An antibody Fv against a helix-turn-helix protein

The surface covered by the binder consisted of a long loop, a short strand and a helix with its trailing tail, all on a helix-turn-helix protein from Hyphomicrobiales. It offered aromatic and aliphatic side chains, exposed backbone and scattered charges.

The target sequence was: MAHVSSHTSVQPDEWLCTKEVARLTKLSPSLYEKARLPGRWNGLPWYKIGGRVLYRKSEVLAWMDSFRIEGGVRHV

The starting Fv was: VH: EVKLDETGGGLVQPGRPMKLSCVASGFTFSSLYMNWVRQSPEKGLEWVAQINTKSQDYETYYSDSVKGRFTISRDDSKSSVYLQMNNLRVEDMGIYYCTGQYYLDIYWGQGTSVTVSS VL: DVVMTQTPLSLPVSLGDQASISCRSSQSFENFIGLGFIRWYLQKPGQSPKVLIYKLSERASGVPDRFSGSGSGTDFTLKISRVEAEDLGVYFCSQSYYSPPTFGGGTKLEIK

HC and LC denote the binder's heavy and light chains, and numbering runs sequentially along each chain instead of following an antibody scheme. Every structure and every effect on binding described here came from computation, not experiment.

At the start, target Trp41 lay between the two chains, while HC CDR2 ran along target residues 46 to 48. HC CDR3 and LC CDR1 met the helix bearing target Trp63 and Phe67. Each round was compared with the baseline, the best design up to that point.

In round 1, HC Thr53Leu + HC Tyr102Arg was predicted to bind better and became the baseline. Thr53 in CDR2 had made no lasting contact, whereas leucine rested against target Pro45, a natural nonpolar partner. Neither residue at CDR3 position 102 held onto the target. The pose also shifted: HC Tyr33 moved from target Gly43 to Trp41, HC Asn35 left Trp41, and LC Tyr97 gained a backbone hydrogen bond to it. The leucine contact plausibly helped, but the credit could not be divided.

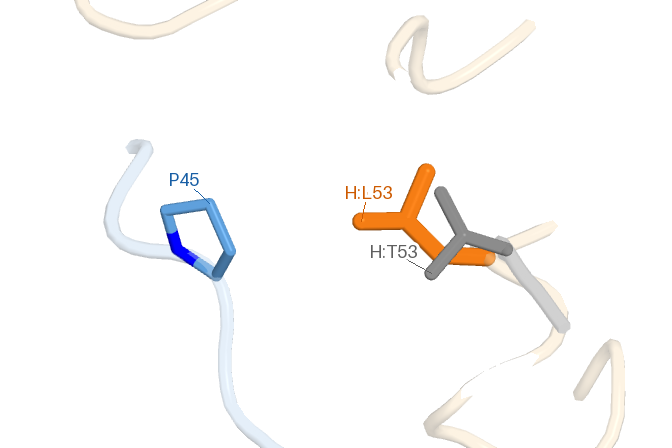
HC Thr53Leu beside target Pro45, with the old side chain gray, the new one orange and the target blue. These views use one predicted model apiece and draw its polar contacts as dashes; the discussion ignores those that don't recur across predictions.

Round 2 introduced LC Ser99Arg, which ranked better and was carried forward. The CDR3 serine had lain against target Gly39 and shared a backbone hydrogen bond with it. Arginine kept these, added hydrogen bonds to the backbone of target Pro38 and Arg40, and touched Pro38 and Trp41. Its long side chain, tipped with hydrogen-bond donors, probably suited the loop's exposed carbonyls, although HC Gln56 lost its bond to target Trp46.

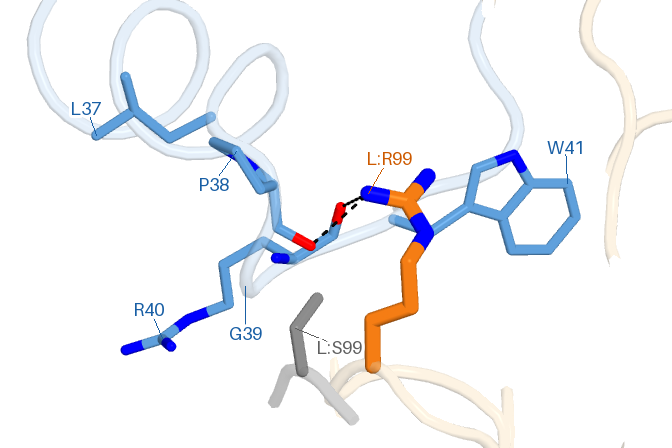
LC Ser99Arg with target residues Leu37 through Trp41.

LC Ser96Gly, in round 3, was predicted to be neutral, and the baseline stood. Serine and glycine alike only grazed target Trp41, so this CDR3 hydroxyl apparently contributed little.

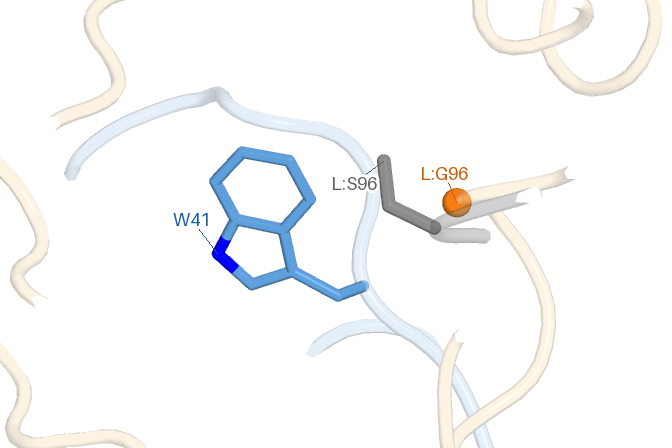
LC Ser96Gly beside target Trp41.

In round 4, HC Leu104Gly was predicted to destabilize the complex greatly. The CDR3 leucine had covered target Ser66 and Phe67, and glycine offered only a backbone hydrogen bond to Ser66. Farther away, HC Ser55 and HC Glu59 lost their bonds to target Lys48, and LC Glu58 its bond to target Glu70. Removing nonpolar bulk, and perhaps loosening the loop, seemed to unsettle much of the interface.

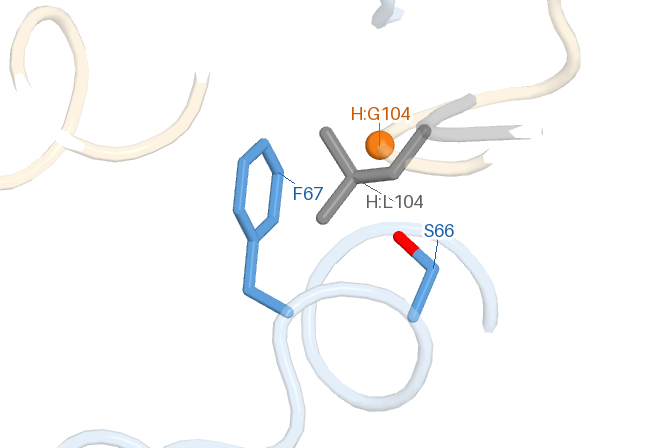
HC Leu104Gly with target Ser66 and Phe67.

Round 5 tested HC Leu104Met, which ranked worse. Methionine still reached target Ser66 and Phe67, but LC Phe37 lost contact with Phe67. Hydrophobicity alone was apparently insufficient, and the branched leucine may have fitted this shared corner better than a flexible, unbranched chain.

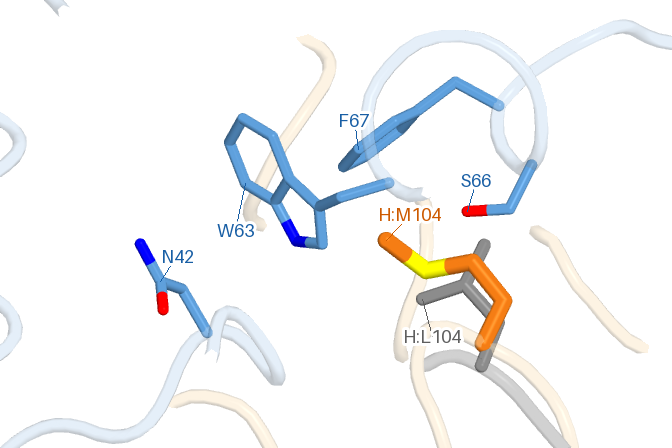
HC Leu104Met among target Asn42, Trp63, Ser66 and Phe67.

The pair in round 6, HC Ser31Lys + LC Leu56Ala, was predicted to be beneficial and became the baseline. Neither position, in HC CDR1 and LC CDR2 respectively, engaged the target before or after. Elsewhere, HC Arg102 formed a salt bridge with target Glu59. Any benefit was presumably indirect, and the contacts did not reveal which mutation caused it.

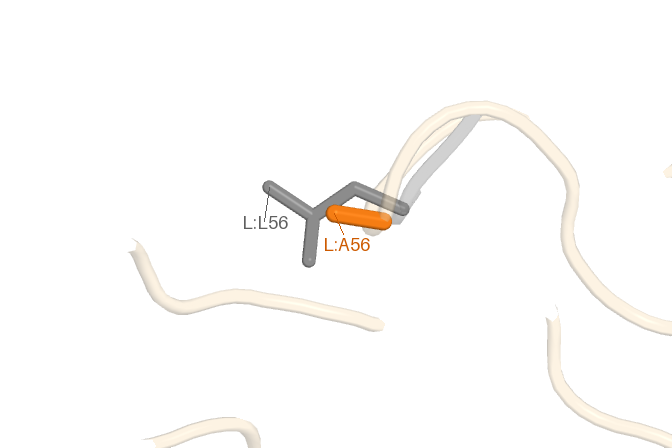
LC Leu56Ala, with no target residue near enough to be drawn.

For LC Phe32Met + LC Lys55Ala in round 7, the prediction was worse binding. The CDR1 phenylalanine had spanned target Leu27, Met64 and Phe67, while methionine reached only Phe67. The CDR2 lysine had hydrogen-bonded to the backbone of target Ser66 and Arg68 and lain along Phe67 and Ile69, all of which alanine gave up. Either loss could have explained the result.

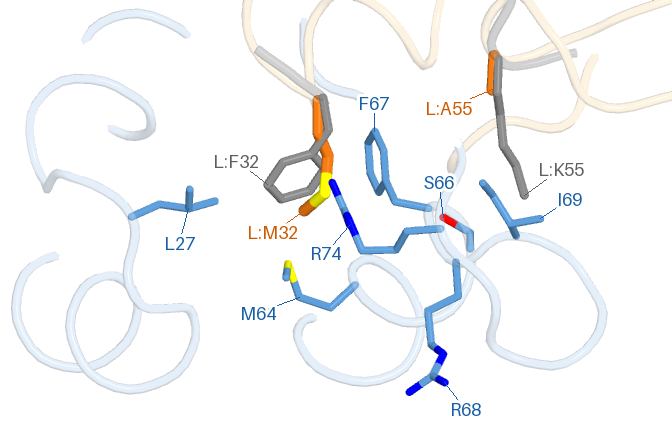
LC Phe32Met + LC Lys55Ala with target Leu27, Met64, Ser66 through Ile69, and Arg74.

Round 8 combined HC Leu53Glu + LC Arg99Gln and ranked far worse. Glutamate scarcely met target Pro45, whose nonpolar ring offers nothing to a carboxylate. Glutamine stayed at target Gly39 but lacked arginine's hydrogen bonds to Pro38 and Arg40. HC Ser55 also lost its bonds to target Trp46 and Lys48, so the damage may have spread from either site.

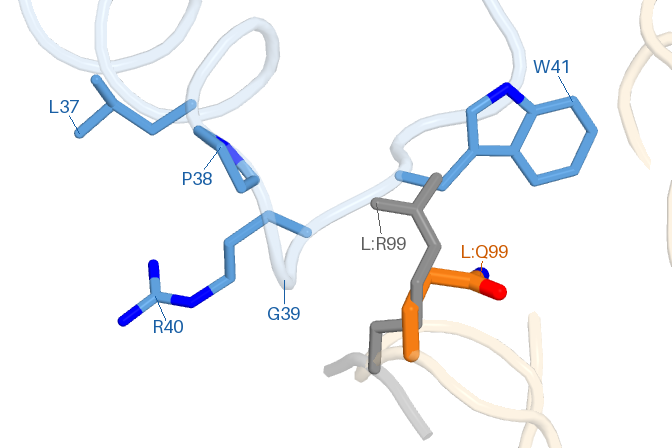
LC Arg99Gln with target residues Leu37 through Trp41.

In round 9, HC Tyr103Phe + LC Ser96Gly was predicted to be tolerated, without displacing the baseline. Phenylalanine kept the CDR3 tyrosine's contacts with target Pro45, Ala62 and Trp63 and also touched target Glu59. LC position 96 remained at the fringe of Trp41. The ring at HC position 103 therefore seemed to matter more than its hydroxyl.

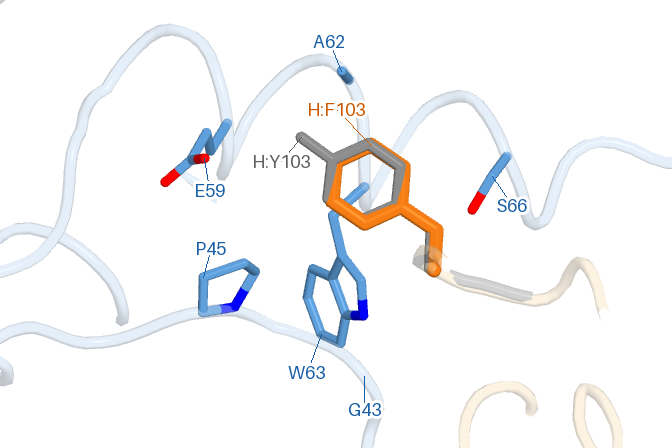
HC Tyr103Phe among target Gly43, Pro45, Glu59, Ala62, Trp63 and Ser66.

HC Arg102Tyr + LC Arg99Thr was predicted to be highly deleterious in round 10. Tyrosine could not replace the salt bridge to target Glu59. Threonine kept a hydrogen bond to the target Pro38 backbone but not the one to Arg40. HC Tyr33 slid from target Trp41 to Gly43 and Leu44, and LC Tyr97 let go of Arg40 and Trp41. One or both arginines probably helped to seat the target loop.

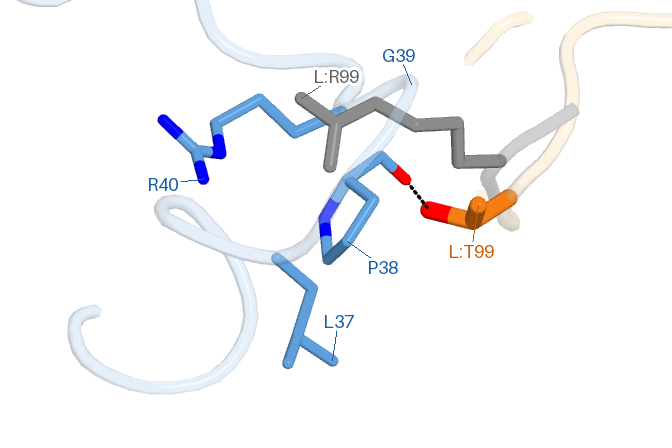
LC Arg99Thr with target Leu37 through Arg40, the old binder overlaid on the new pose.

Round 11 brought HC Tyr33His + LC Phe37Glu, which ranked far worse. Both original CDR1 rings had touched target Trp41, and LC Phe37 had also met Asn42 and Phe67. The mutant could not be placed reliably, so its contacts were unknown. Putting a charge between target aromatics was a plausible cause, though the histidine might also have contributed.

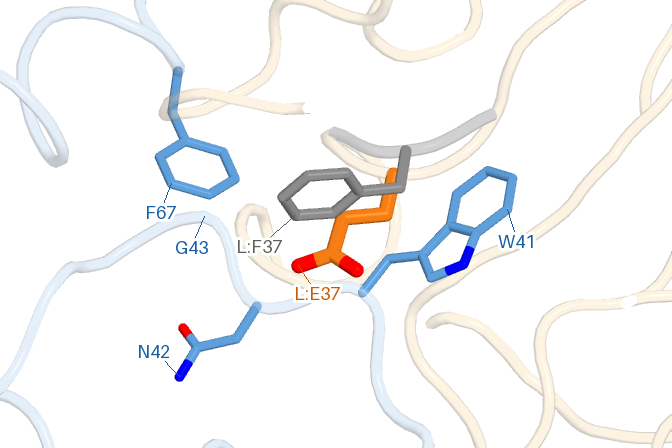
LC Phe37Glu with target Trp41, Asn42, Gly43 and Phe67.

In round 12, HC Tyr33His + LC Ile33Tyr was predicted to bind much worse. Histidine lost the contact with target Trp41. The new LC CDR1 tyrosine kept target Trp63 and Phe67 but exchanged Leu27 for Leu31, while LC Phe32 left target Met64 and HC Leu53 left Pro45. The larger ring may have crowded the patch. Histidine had now appeared in two poorly ranked pairs, but never alone.

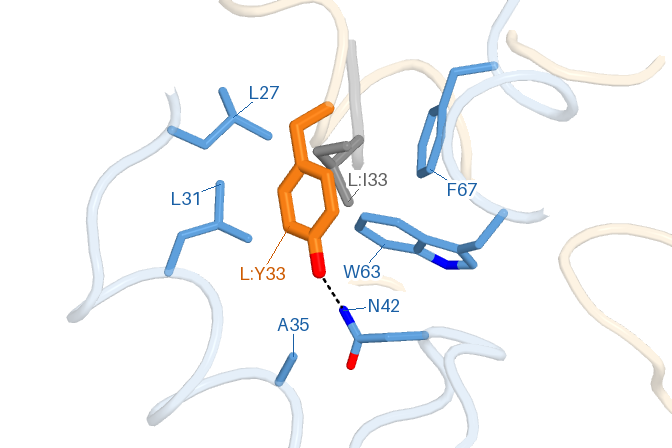
LC Ile33Tyr among target Leu27, Leu31, Ala35, Asn42, Trp63 and Phe67.

Round 13, LC Tyr97Lys + LC Tyr98Asp, was predicted to be damaging. Both CDR3 tyrosines had rested against target Arg40. Aspartate formed a salt bridge with it, but lysine placed a like charge nearby, while keeping the backbone bond to target Trp41. The new bridge apparently did not make up for that repulsion and the loss of the rings.

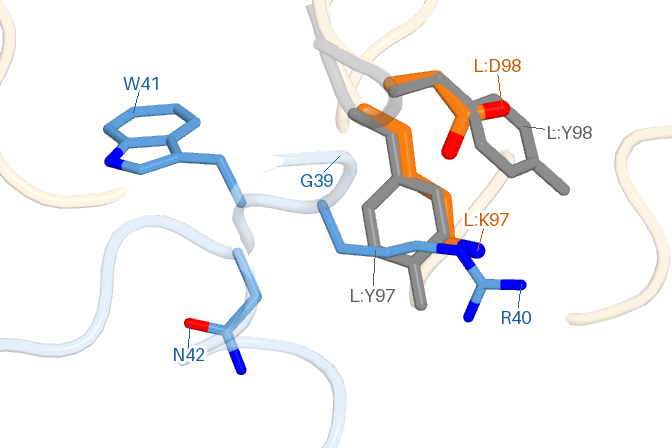
LC Tyr97Lys + LC Tyr98Asp with target Gly39 through Asn42.

With HC Asp57Glu + LC Glu58His in round 14, the ranking was essentially unchanged and the baseline remained. In HC CDR2, the longer glutamate made a salt bridge to target Lys48, which aspartate had only brushed. In LC CDR2, histidine traded a hydrogen bond to the target Glu70 backbone for contact with Ile69. The effects may have cancelled, or both may have been small.

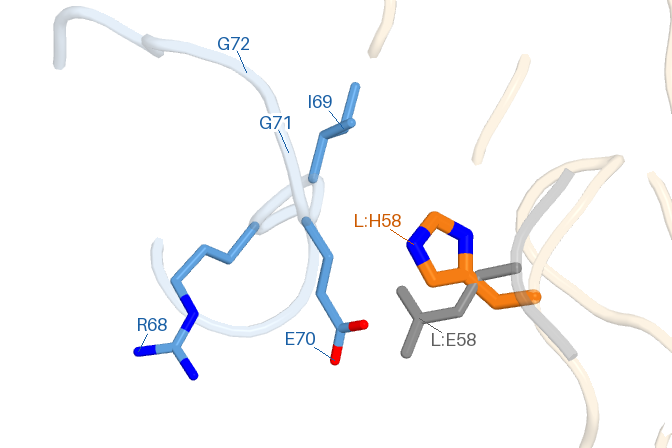
LC Glu58His with target Arg68 through Gly72.

HC Leu104Tyr + LC Phe32Arg, in round 15, was predicted to destabilize the complex severely. Tyrosine still covered target Ser66 and Phe67, but arginine abandoned Leu27 and Met64 and hardly reached Phe67. A charged group probably suited that nonpolar patch poorly, although a cost from the tyrosine's bulk could not be excluded.

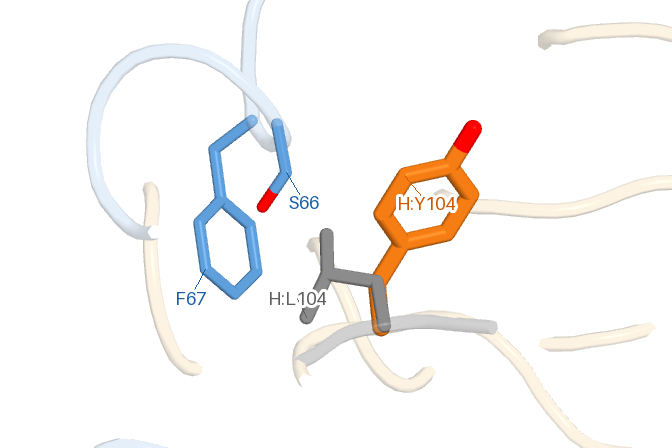
HC Leu104Tyr with target Ser66 and Phe67.

In round 16, HC Leu104Ile + LC Phe32Tyr was predicted to be neutral and was not retained. Isoleucine preserved the contacts with target Ser66 and Phe67, and tyrosine those with Leu27, Met64 and Phe67. This suggested that a branched aliphatic residue served at HC position 104 and an aromatic ring at LC position 32.

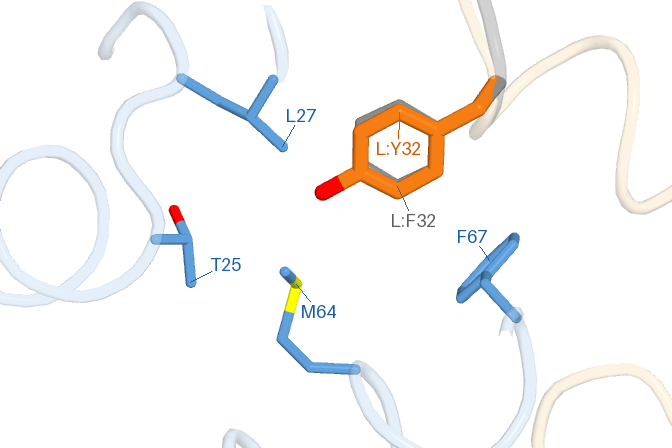
LC Phe32Tyr among target Thr25, Leu27, Met64 and Phe67.

Round 17 tested LC Lys55Trp, which ranked far worse. Tryptophan touched target Phe67 but lost Ile69 and the hydrogen bonds to the Ser66 and Arg68 backbone, and LC Phe32 lost target Met64. Lysine's slender chain and charged amine probably suited the carbonyls at the helix end, a role that neither this ring nor the earlier alanine filled.

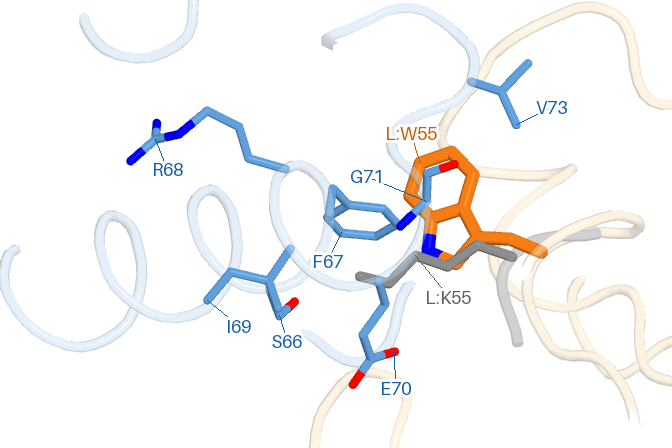
LC Lys55Trp with target Ser66 through Gly71, and Val73.

In round 18, LC Gly34Ala + LC Arg99Asn was predicted to bind worse. CDR1 position 34 stayed clear of the target with either residue. Asparagine, like threonine, bonded to the target Pro38 backbone but not to Arg40, and HC Tyr33 again moved off Trp41. This repetition pointed to arginine's reach, though the alanine could have altered its own loop.

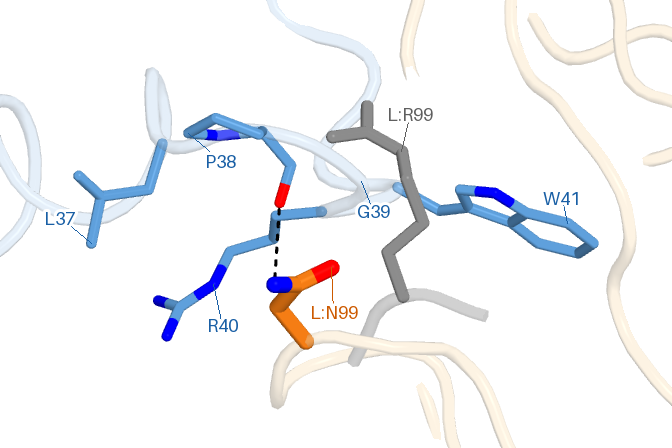
LC Arg99Asn with target residues Leu37 through Trp41.

The best design overall was the baseline set in round 6, carrying HC Ser31Lys + HC Thr53Leu + HC Tyr102Arg + LC Leu56Ala + LC Ser99Arg. It ranked far better than the start, and its interface was modelled with confidence.

Its sequence was: VH: EVKLDETGGGLVQPGRPMKLSCVASGFTFSKLYMNWVRQSPEKGLEWVAQINLKSQDYETYYSDSVKGRFTISRDDSKSSVYLQMNNLRVEDMGIYYCTGQRYLDIYWGQGTSVTVSS VL: DVVMTQTPLSLPVSLGDQASISCRSSQSFENFIGLGFIRWYLQKPGQSPKVLIYKASERASGVPDRFSGSGSGTDFTLKISRVEAEDLGVYFCSQSYYRPPTFGGGTKLEIK

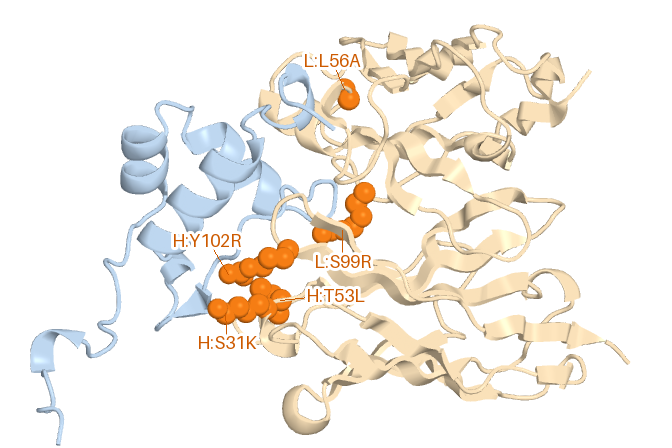
The whole final complex, with the target pale blue, the binder pale orange and the side chains that differ from the start as orange spheres.

Taken together, the predictions favored nonpolar cover for the target's hydrophobic surface. Around target Phe67, that meant leucine or isoleucine at HC 104, phenylalanine or tyrosine at LC 32, and retaining LC Ile33 and LC Phe37. They also favored HC Tyr33 against target Trp41, HC Leu53 against Pro45, an aromatic ring at HC 103 near Trp63, and LC Tyr97 and Tyr98 beside Arg40, although these preferences rested on paired mutations.

Long basic side chains were favored where the target exposed backbone or an acid: LC Arg99 at the Pro38 to Arg40 loop, LC Lys55 at the helix end and, less certainly, HC Arg102 opposite target Glu59. The predictions argued against shortening these residues, stripping the side chain from HC 104, or placing charges on the nonpolar patches, and a new salt bridge did not by itself guarantee a better rank.